# A nanobody against BolA, variant by variant

The target was the DNA-binding transcriptional regulator BolA from Gammaproteobacteria.

Target sequence: MMQQQIEQKLSALSPTFIEVVNESHMHHVPPGSQTHFKAIVVSAEFEGKRPVARHQMVYRLLAEEMAQQVHALALHTYTPQEWESAQDDVPDSPVCKG

Starting nanobody, numbered sequentially along the chain: QVQLVETGGGLVQPGGSLRLSCTASGFTMTEYFMHWVRQAPGKGLEWLSGIFGEEGLTFYADSVKGRFTISRDNAKNTLYLQMNSLQPDDTAVYFCAKSDDGSFDRDASYWGQGTQVTVSS

Folding the sequences together gives this model.
């Protein structure tokens, strides 16, 4: 599965959190396609780096996949501190019944 | 205003070479994925190559790897495609394309008008 292959390659960044989701079904592609992904990557390796530099680190690891089967990667990169702050900044949300 | 203008196409014999240029205005190329794609007669779009970031990290489809080279001149905000060992199957309209943001997406948001490359004896 391409999702697992992406996760394996991104382990080189020693992520504290990673989420890779196949989003191909949201696009005009054949059923069962593995071409469109979203990735959240949390790594201390991103500290001090601008988003372009972080994305470059990810794309370097996935060069083979991006040249072949992966047509899109919606990439969200965080340092562990950024990730923790984003989670702590969640407002109180009621449980909706509805 | 985002604009992409392709030039450098033409007629070439099999085995020949061409260098395509794409001049961009309205944005800085190093902040986006920039791509070359082509459309052969009666076929869909085929992604060929991309370049990203200040280091200029490059990517190639297997169909053109070793024959085509993507590069850019950041001072001129210009993207290039050097095409060598051209064959009739390379006949197509070639487009320069820009992604919407720093994410990789072969279905780019902005396209130039294209430049025709014809490979024929």

All structures, and all gains, losses and ties in binding, were computed rather than measured.

## The CDR2 and CDR3 contacts

Under E55Y+R106G, the predicted interface became far weaker than that of the starting design, the first baseline. In CDR2, E55 had hydrogen-bonded to target Q56 and formed a salt bridge with target R60. In CDR3, R106 had hydrogen-bonded to the target backbone at M66, A67, Q68 and H71. The variant could not be placed reliably on BolA, and either mutation might have been responsible.

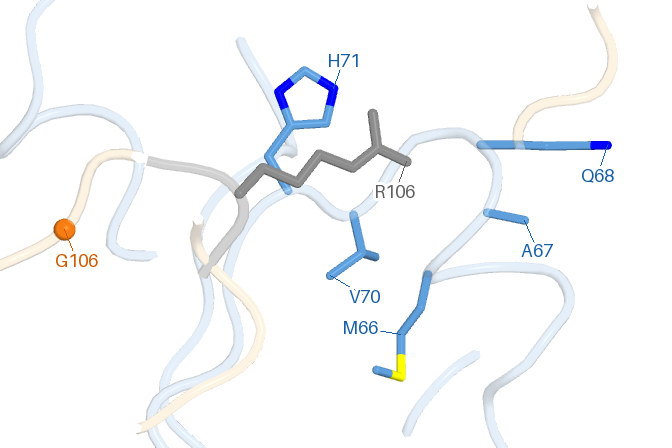
R106G overlaid on the baseline pose near target M66, A67, Q68 and H71, with the old side chain gray, the new residue orange and the target blue. Here and below, any dashes link polar atoms that lie close in one sampled model; the text counts only contacts that most of the models share.

Once S103N+A108G was made, the modelled interaction was severely undermined. Binder S103 had hydrogen-bonded to the backbone of target L75, while A108 had no persistent contact. No dependable binding pose emerged. Asparagine may have fitted poorly against the target strand, or glycine may have loosened CDR3.

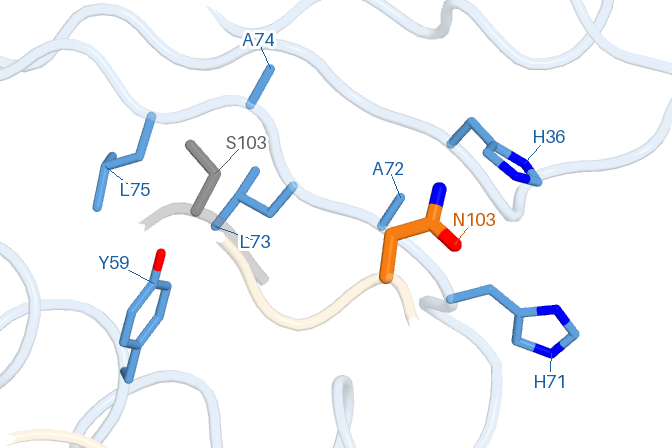
S103N overlaid on the baseline pose beside target L73, A74 and L75.

With E55L+G56D, predicted binding came out weaker than for the baseline. Leucine still rested against target Q56 but could supply neither the glutamate's hydrogen bonding nor its salt bridge to target R60. Binder G56 had only grazed Q56, and aspartate found no lasting partner. The missing polar contacts were a plausible cause, though replacing a flexible glycine could also have mattered.

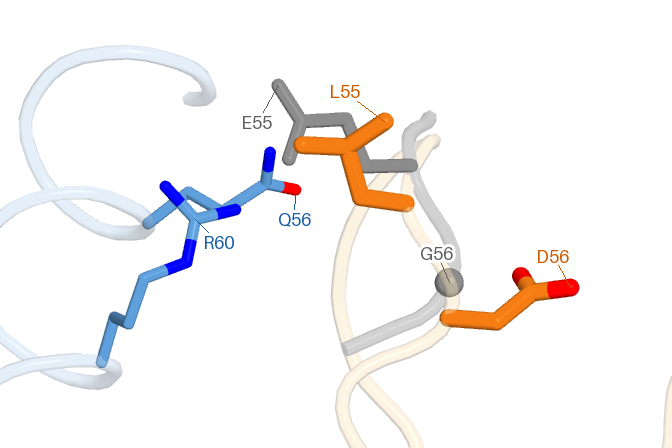
E55L+G56D beside target Q56 and R60.

Variant E55L+F59W gave a large predicted affinity loss. Binder F59 had lain against Y59, A63 and M66 on a target helix, and the variant had no trustworthy pose. Since the previous variant also carried E55L and suffered less, the bulky tryptophan may have crowded this patch.

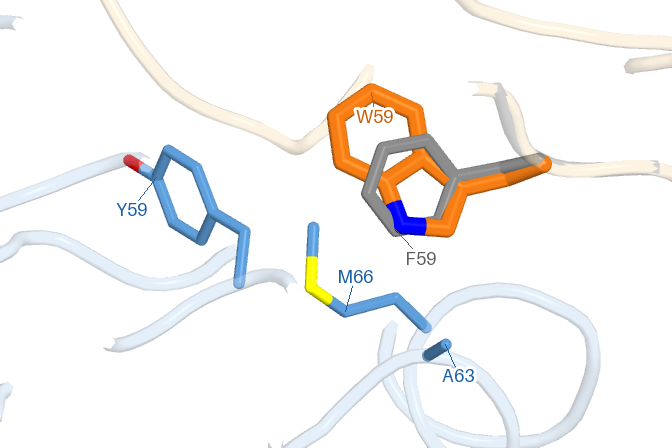
F59W overlaid on the baseline pose against target Y59, A63 and M66.

With L57F+F59G, the nanobody was expected to bind far less avidly. Binder L57 had packed against target Q56 and R60, next to the patch covered by F59. Again the complex could not be modelled with confidence. Stripping the ring from position 59 probably left nonpolar surface uncovered, although the ring added at 57 may have done its own harm.

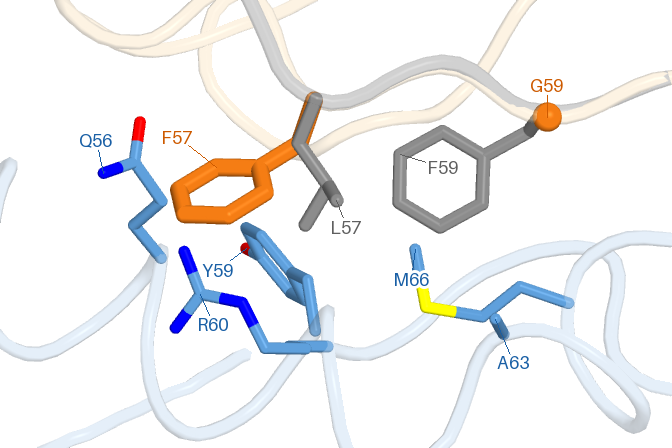
L57F+F59G overlaid on the baseline pose along target Q56, Y59, R60, A63 and M66.

## Behind the interface and at its rim

M34L+S109D was predicted to be beneficial for binding, and it became the baseline. Neither position, in CDR1 and CDR3 respectively, touched the target consistently before or after, so the contacts did not explain the gain. Such residues can influence how loops sit, but neither mutation was tested alone.

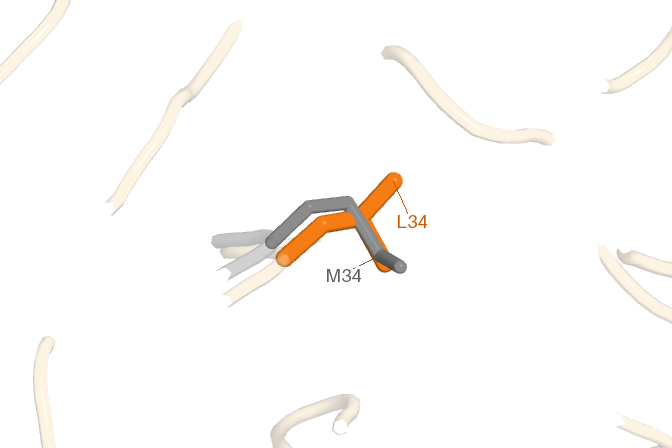
M34L, with no target residue near enough to be drawn.

Under M29F+E54D, the computed interface became neither stronger nor weaker, and the baseline was kept. Binder position 29 made no steady contact in either form. The shorter D54 retained a backbone hydrogen bond to target Q56 but lost the salt bridge that E54 made with target R50 in this baseline, suggesting that the bridge contributed little.

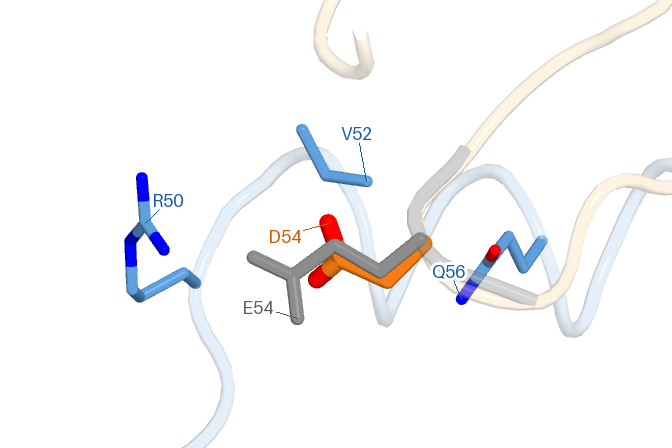
E54D near target R50, V52 and Q56.

## CDR3 along the target strand

Once G102N+F104L was made, the predicted interaction was undermined. Binder F104 had nestled among target Y59, M66, H71 and A72. Leucine kept the backbone hydrogen bonds but no longer reached H71 or A72. Binder N102 added contacts with target V52 and H55 while losing glycine's bond to target Y59, and R106 lost some of its hydrogen bonding. New contacts, including one from binder D107 to target H36, apparently did not compensate.

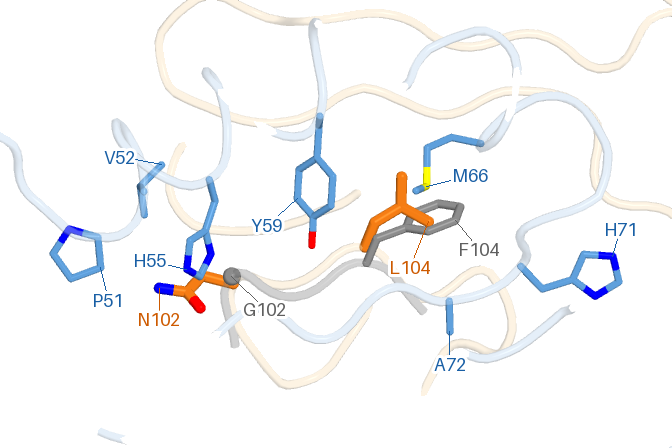
G102N+F104L among target V52, H55, Y59, M66, H71 and A72.

With S103T, modelled binding came out stronger than for the baseline, and the mutation was carried forward. Serine's hydrogen bond to the backbone of target L75 gave way to threonine packing against target A74. Framework D62 gained a hydrogen bond to target Q68, while binder G102 and R106 lost theirs to target Y59 and A67, respectively. Threonine adds a methyl group and favors an extended backbone, and either could have suited a position beside a strand.

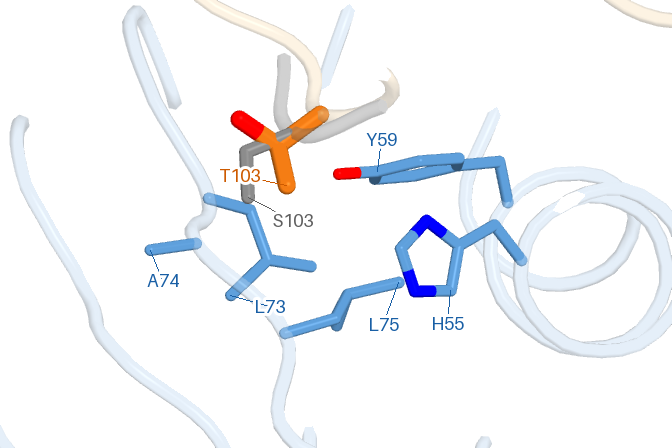
S103T beside target L73, A74 and L75.

## The aromatic patch on the target helix

Variant F52L+F59L gave a predicted affinity loss. Binder position 52 stopped packing against target H55, and position 59 against target Y59. Binder F33 also lost touch with target M66. Leucine preserved the hydrophobic character, so the breadth and flat shape of the rings probably mattered.

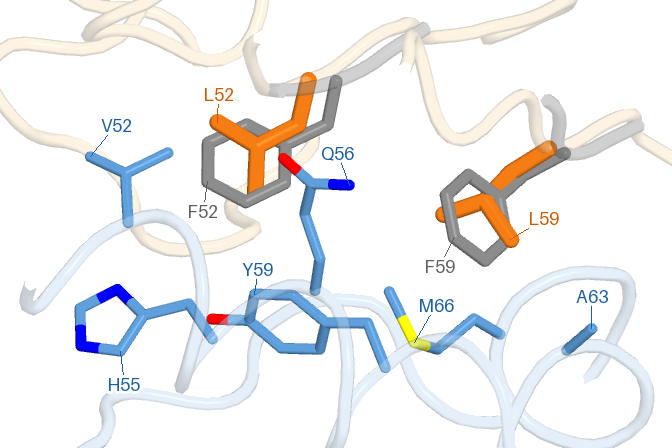
F52L+F59L along target V52, H55, Q56, Y59, A63 and M66.

With E31D+F52I, the nanobody was expected to bind less avidly. Isoleucine reached target V52 and Y59 but not H55 or Q56, which phenylalanine had also covered. Binder position 31 traded packing against target V52 for a salt bridge with target R50. The result again suggested a need for a ring at 52, though neither variant isolated it.

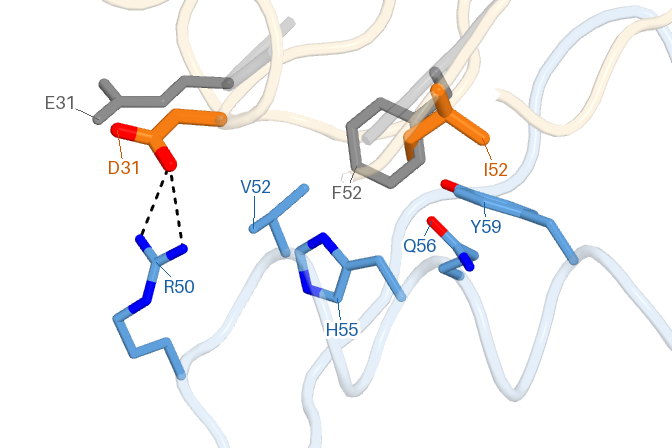
E31D+F52I near target R50, V52, H55, Q56 and Y59.

## Polar sites along the helix and at its end

R106S was predicted to be highly detrimental to binding. Arginine had hydrogen-bonded to the backbone of target M66 and Q68 and had both bonded to and lain against target H71. Serine merely brushed H71. As a lone mutation, it tied the loss to this position. The end of a helix exposes backbone carbonyls, which likely suited arginine's long reach and positive, hydrogen-donating tip.

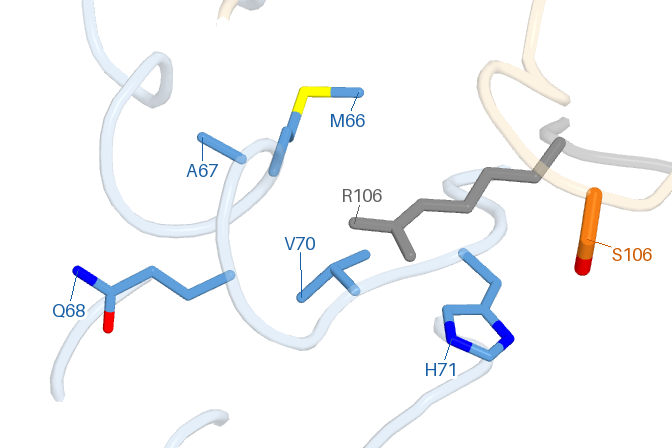
R106S near target M66, A67, Q68, V70 and H71.

Under L57D+S99N, the predicted interface became stronger, and this variant became the baseline. Where leucine had only packed against target Q56 and R60, aspartate hydrogen-bonded to the first and formed a salt bridge with the second. Binder F59 also reached R60, and D62 gained a backbone hydrogen bond with target A67. Better polar pairing at 57 was the likeliest explanation, although N99, which had no steady target contact, could have helped indirectly.

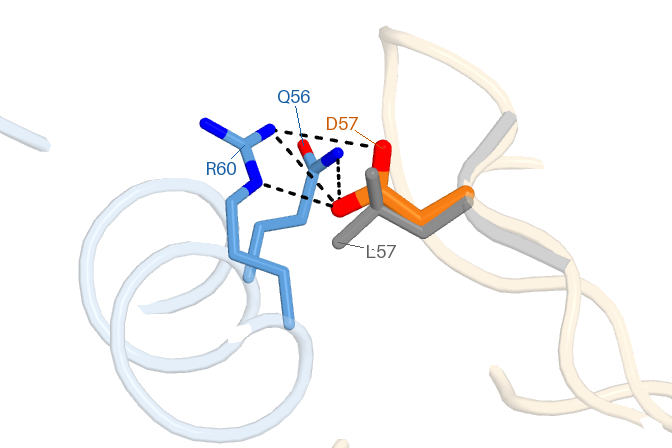
L57D beside target Q56 and R60.

Once F59L+R106Y was made, the computed interaction was severely undermined. Leucine kept target A63 and M66 but let go of target Y59 and R60. Tyrosine preserved some of arginine's contacts, yet lost the hydrogen bonds to the backbone of target Q68 and the side chain of target H71. Fresh contacts from binder W47, G102 and F104 seemed a poor exchange.

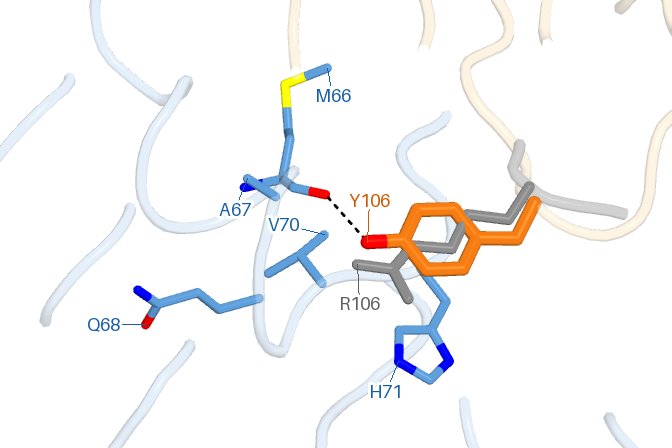
R106Y near target M66, A67, Q68, V70 and H71.

## The CDR3 tip and the CDR2 edge

With G102D+F104W, predicted binding came out far weaker than for the baseline. Tryptophan kept phenylalanine's contacts and added target V70, while aspartate added contacts with target V52 and H55. Elsewhere, binder E31 and F59 lost their packing against target V52 and R60, respectively. These changes did not readily explain so large a drop. Strain from the larger residues, or the cost of partly burying a charge, might have contributed.

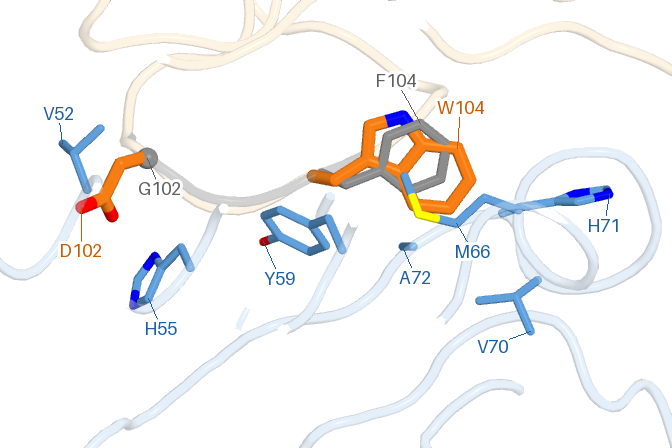
G102D+F104W among target V52, H55, Y59, M66, V70, H71 and A72.

Variant E54D gave roughly unchanged predicted affinity and was not carried forward. The backbone hydrogen bond to target Q56 survived, and this time it was aspartate that formed a salt bridge with target R50, while binder D57 lost its hydrogen bond to Q56. The R50 bridge had now been both lost and gained without a clear effect, as might be expected of a flexible pairing exposed to water.

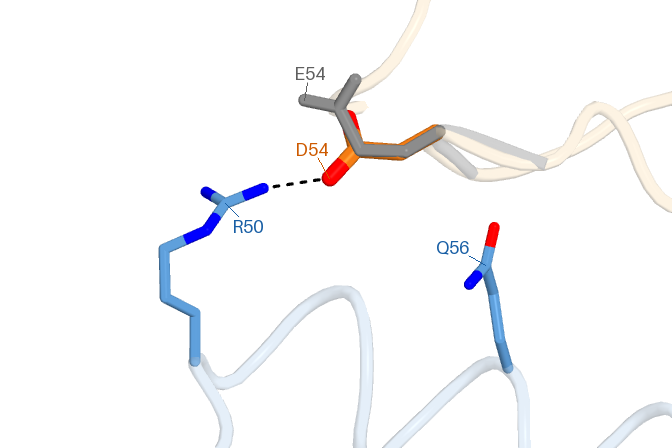
E54D beside target R50 and Q56.

With D105F+R106Y, the nanobody was expected to bind far less avidly. Phenylalanine at 105 simply lay against target A72, as aspartate had. Tyrosine kept the packing and backbone pairing with target H71 but none of arginine's other hydrogen bonds. Given the result for R106S, losing the arginine was probably the main cause.

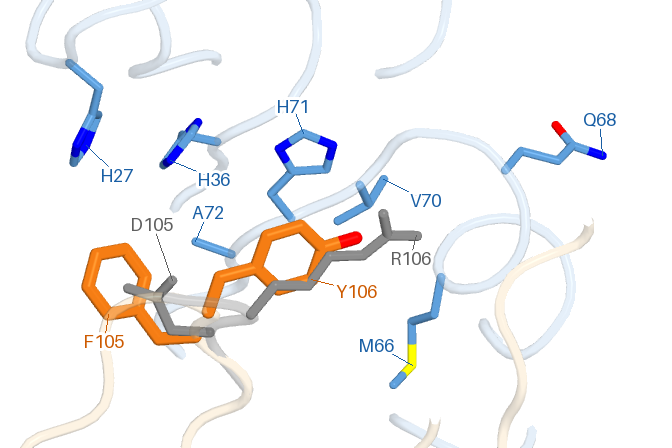
D105F+R106Y near target M66, Q68, H71 and A72.

## The whole interface

The best design carried M34L+L57D+S99N+S103T+S109D and was predicted to bind far better than the starting nanobody, with a confidently modelled interface.

Final sequence: QVQLVETGGGLVQPGGSLRLSCTASGFTMTEYFLHWVRQAPGKGLEWLSGIFGEEGDTFYADSVKGRFTISRDNAKNTLYLQMNSLQPDDTAVYFCAKNDDGTFDRDADYWGQGTQVTVSS

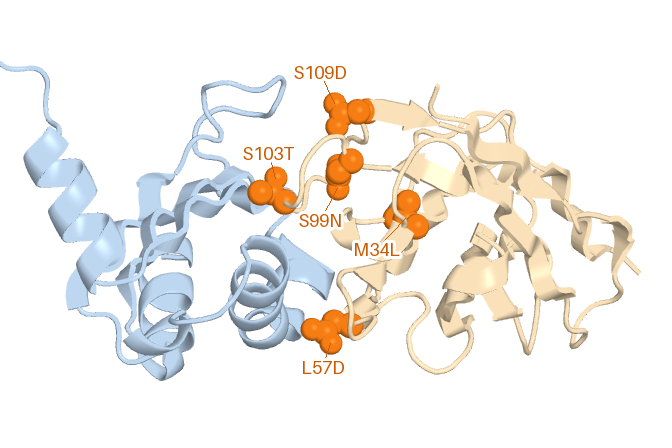
The final complex, with BolA pale blue, the nanobody pale orange and the side chains that differ from the start as orange spheres.

The predictions favored a binder that covered BolA's helix with aromatic rings and met its polar residues with acids. Binder F33, F52, F59 and F104 gathered around target Y59, while E55 and D57 engaged target Q56 and R60. In CDR3, the preferred residues were threonine at 103, against the target strand, and arginine at 106, where the helix ended. These two had the firmest support, since single mutations tested them. Position 54 accepted either acid, and L34 and D109 were favored as a pair despite having no steady target contact.

The predictions argued most clearly against replacing R106. With less certainty, because the mutations came in pairs, they also argued against removing the acid at 55, swapping phenylalanine at 52, 59 or 104 for something smaller, enlarging 59 or 104 to tryptophan, and putting asparagine or aspartate in place of G102.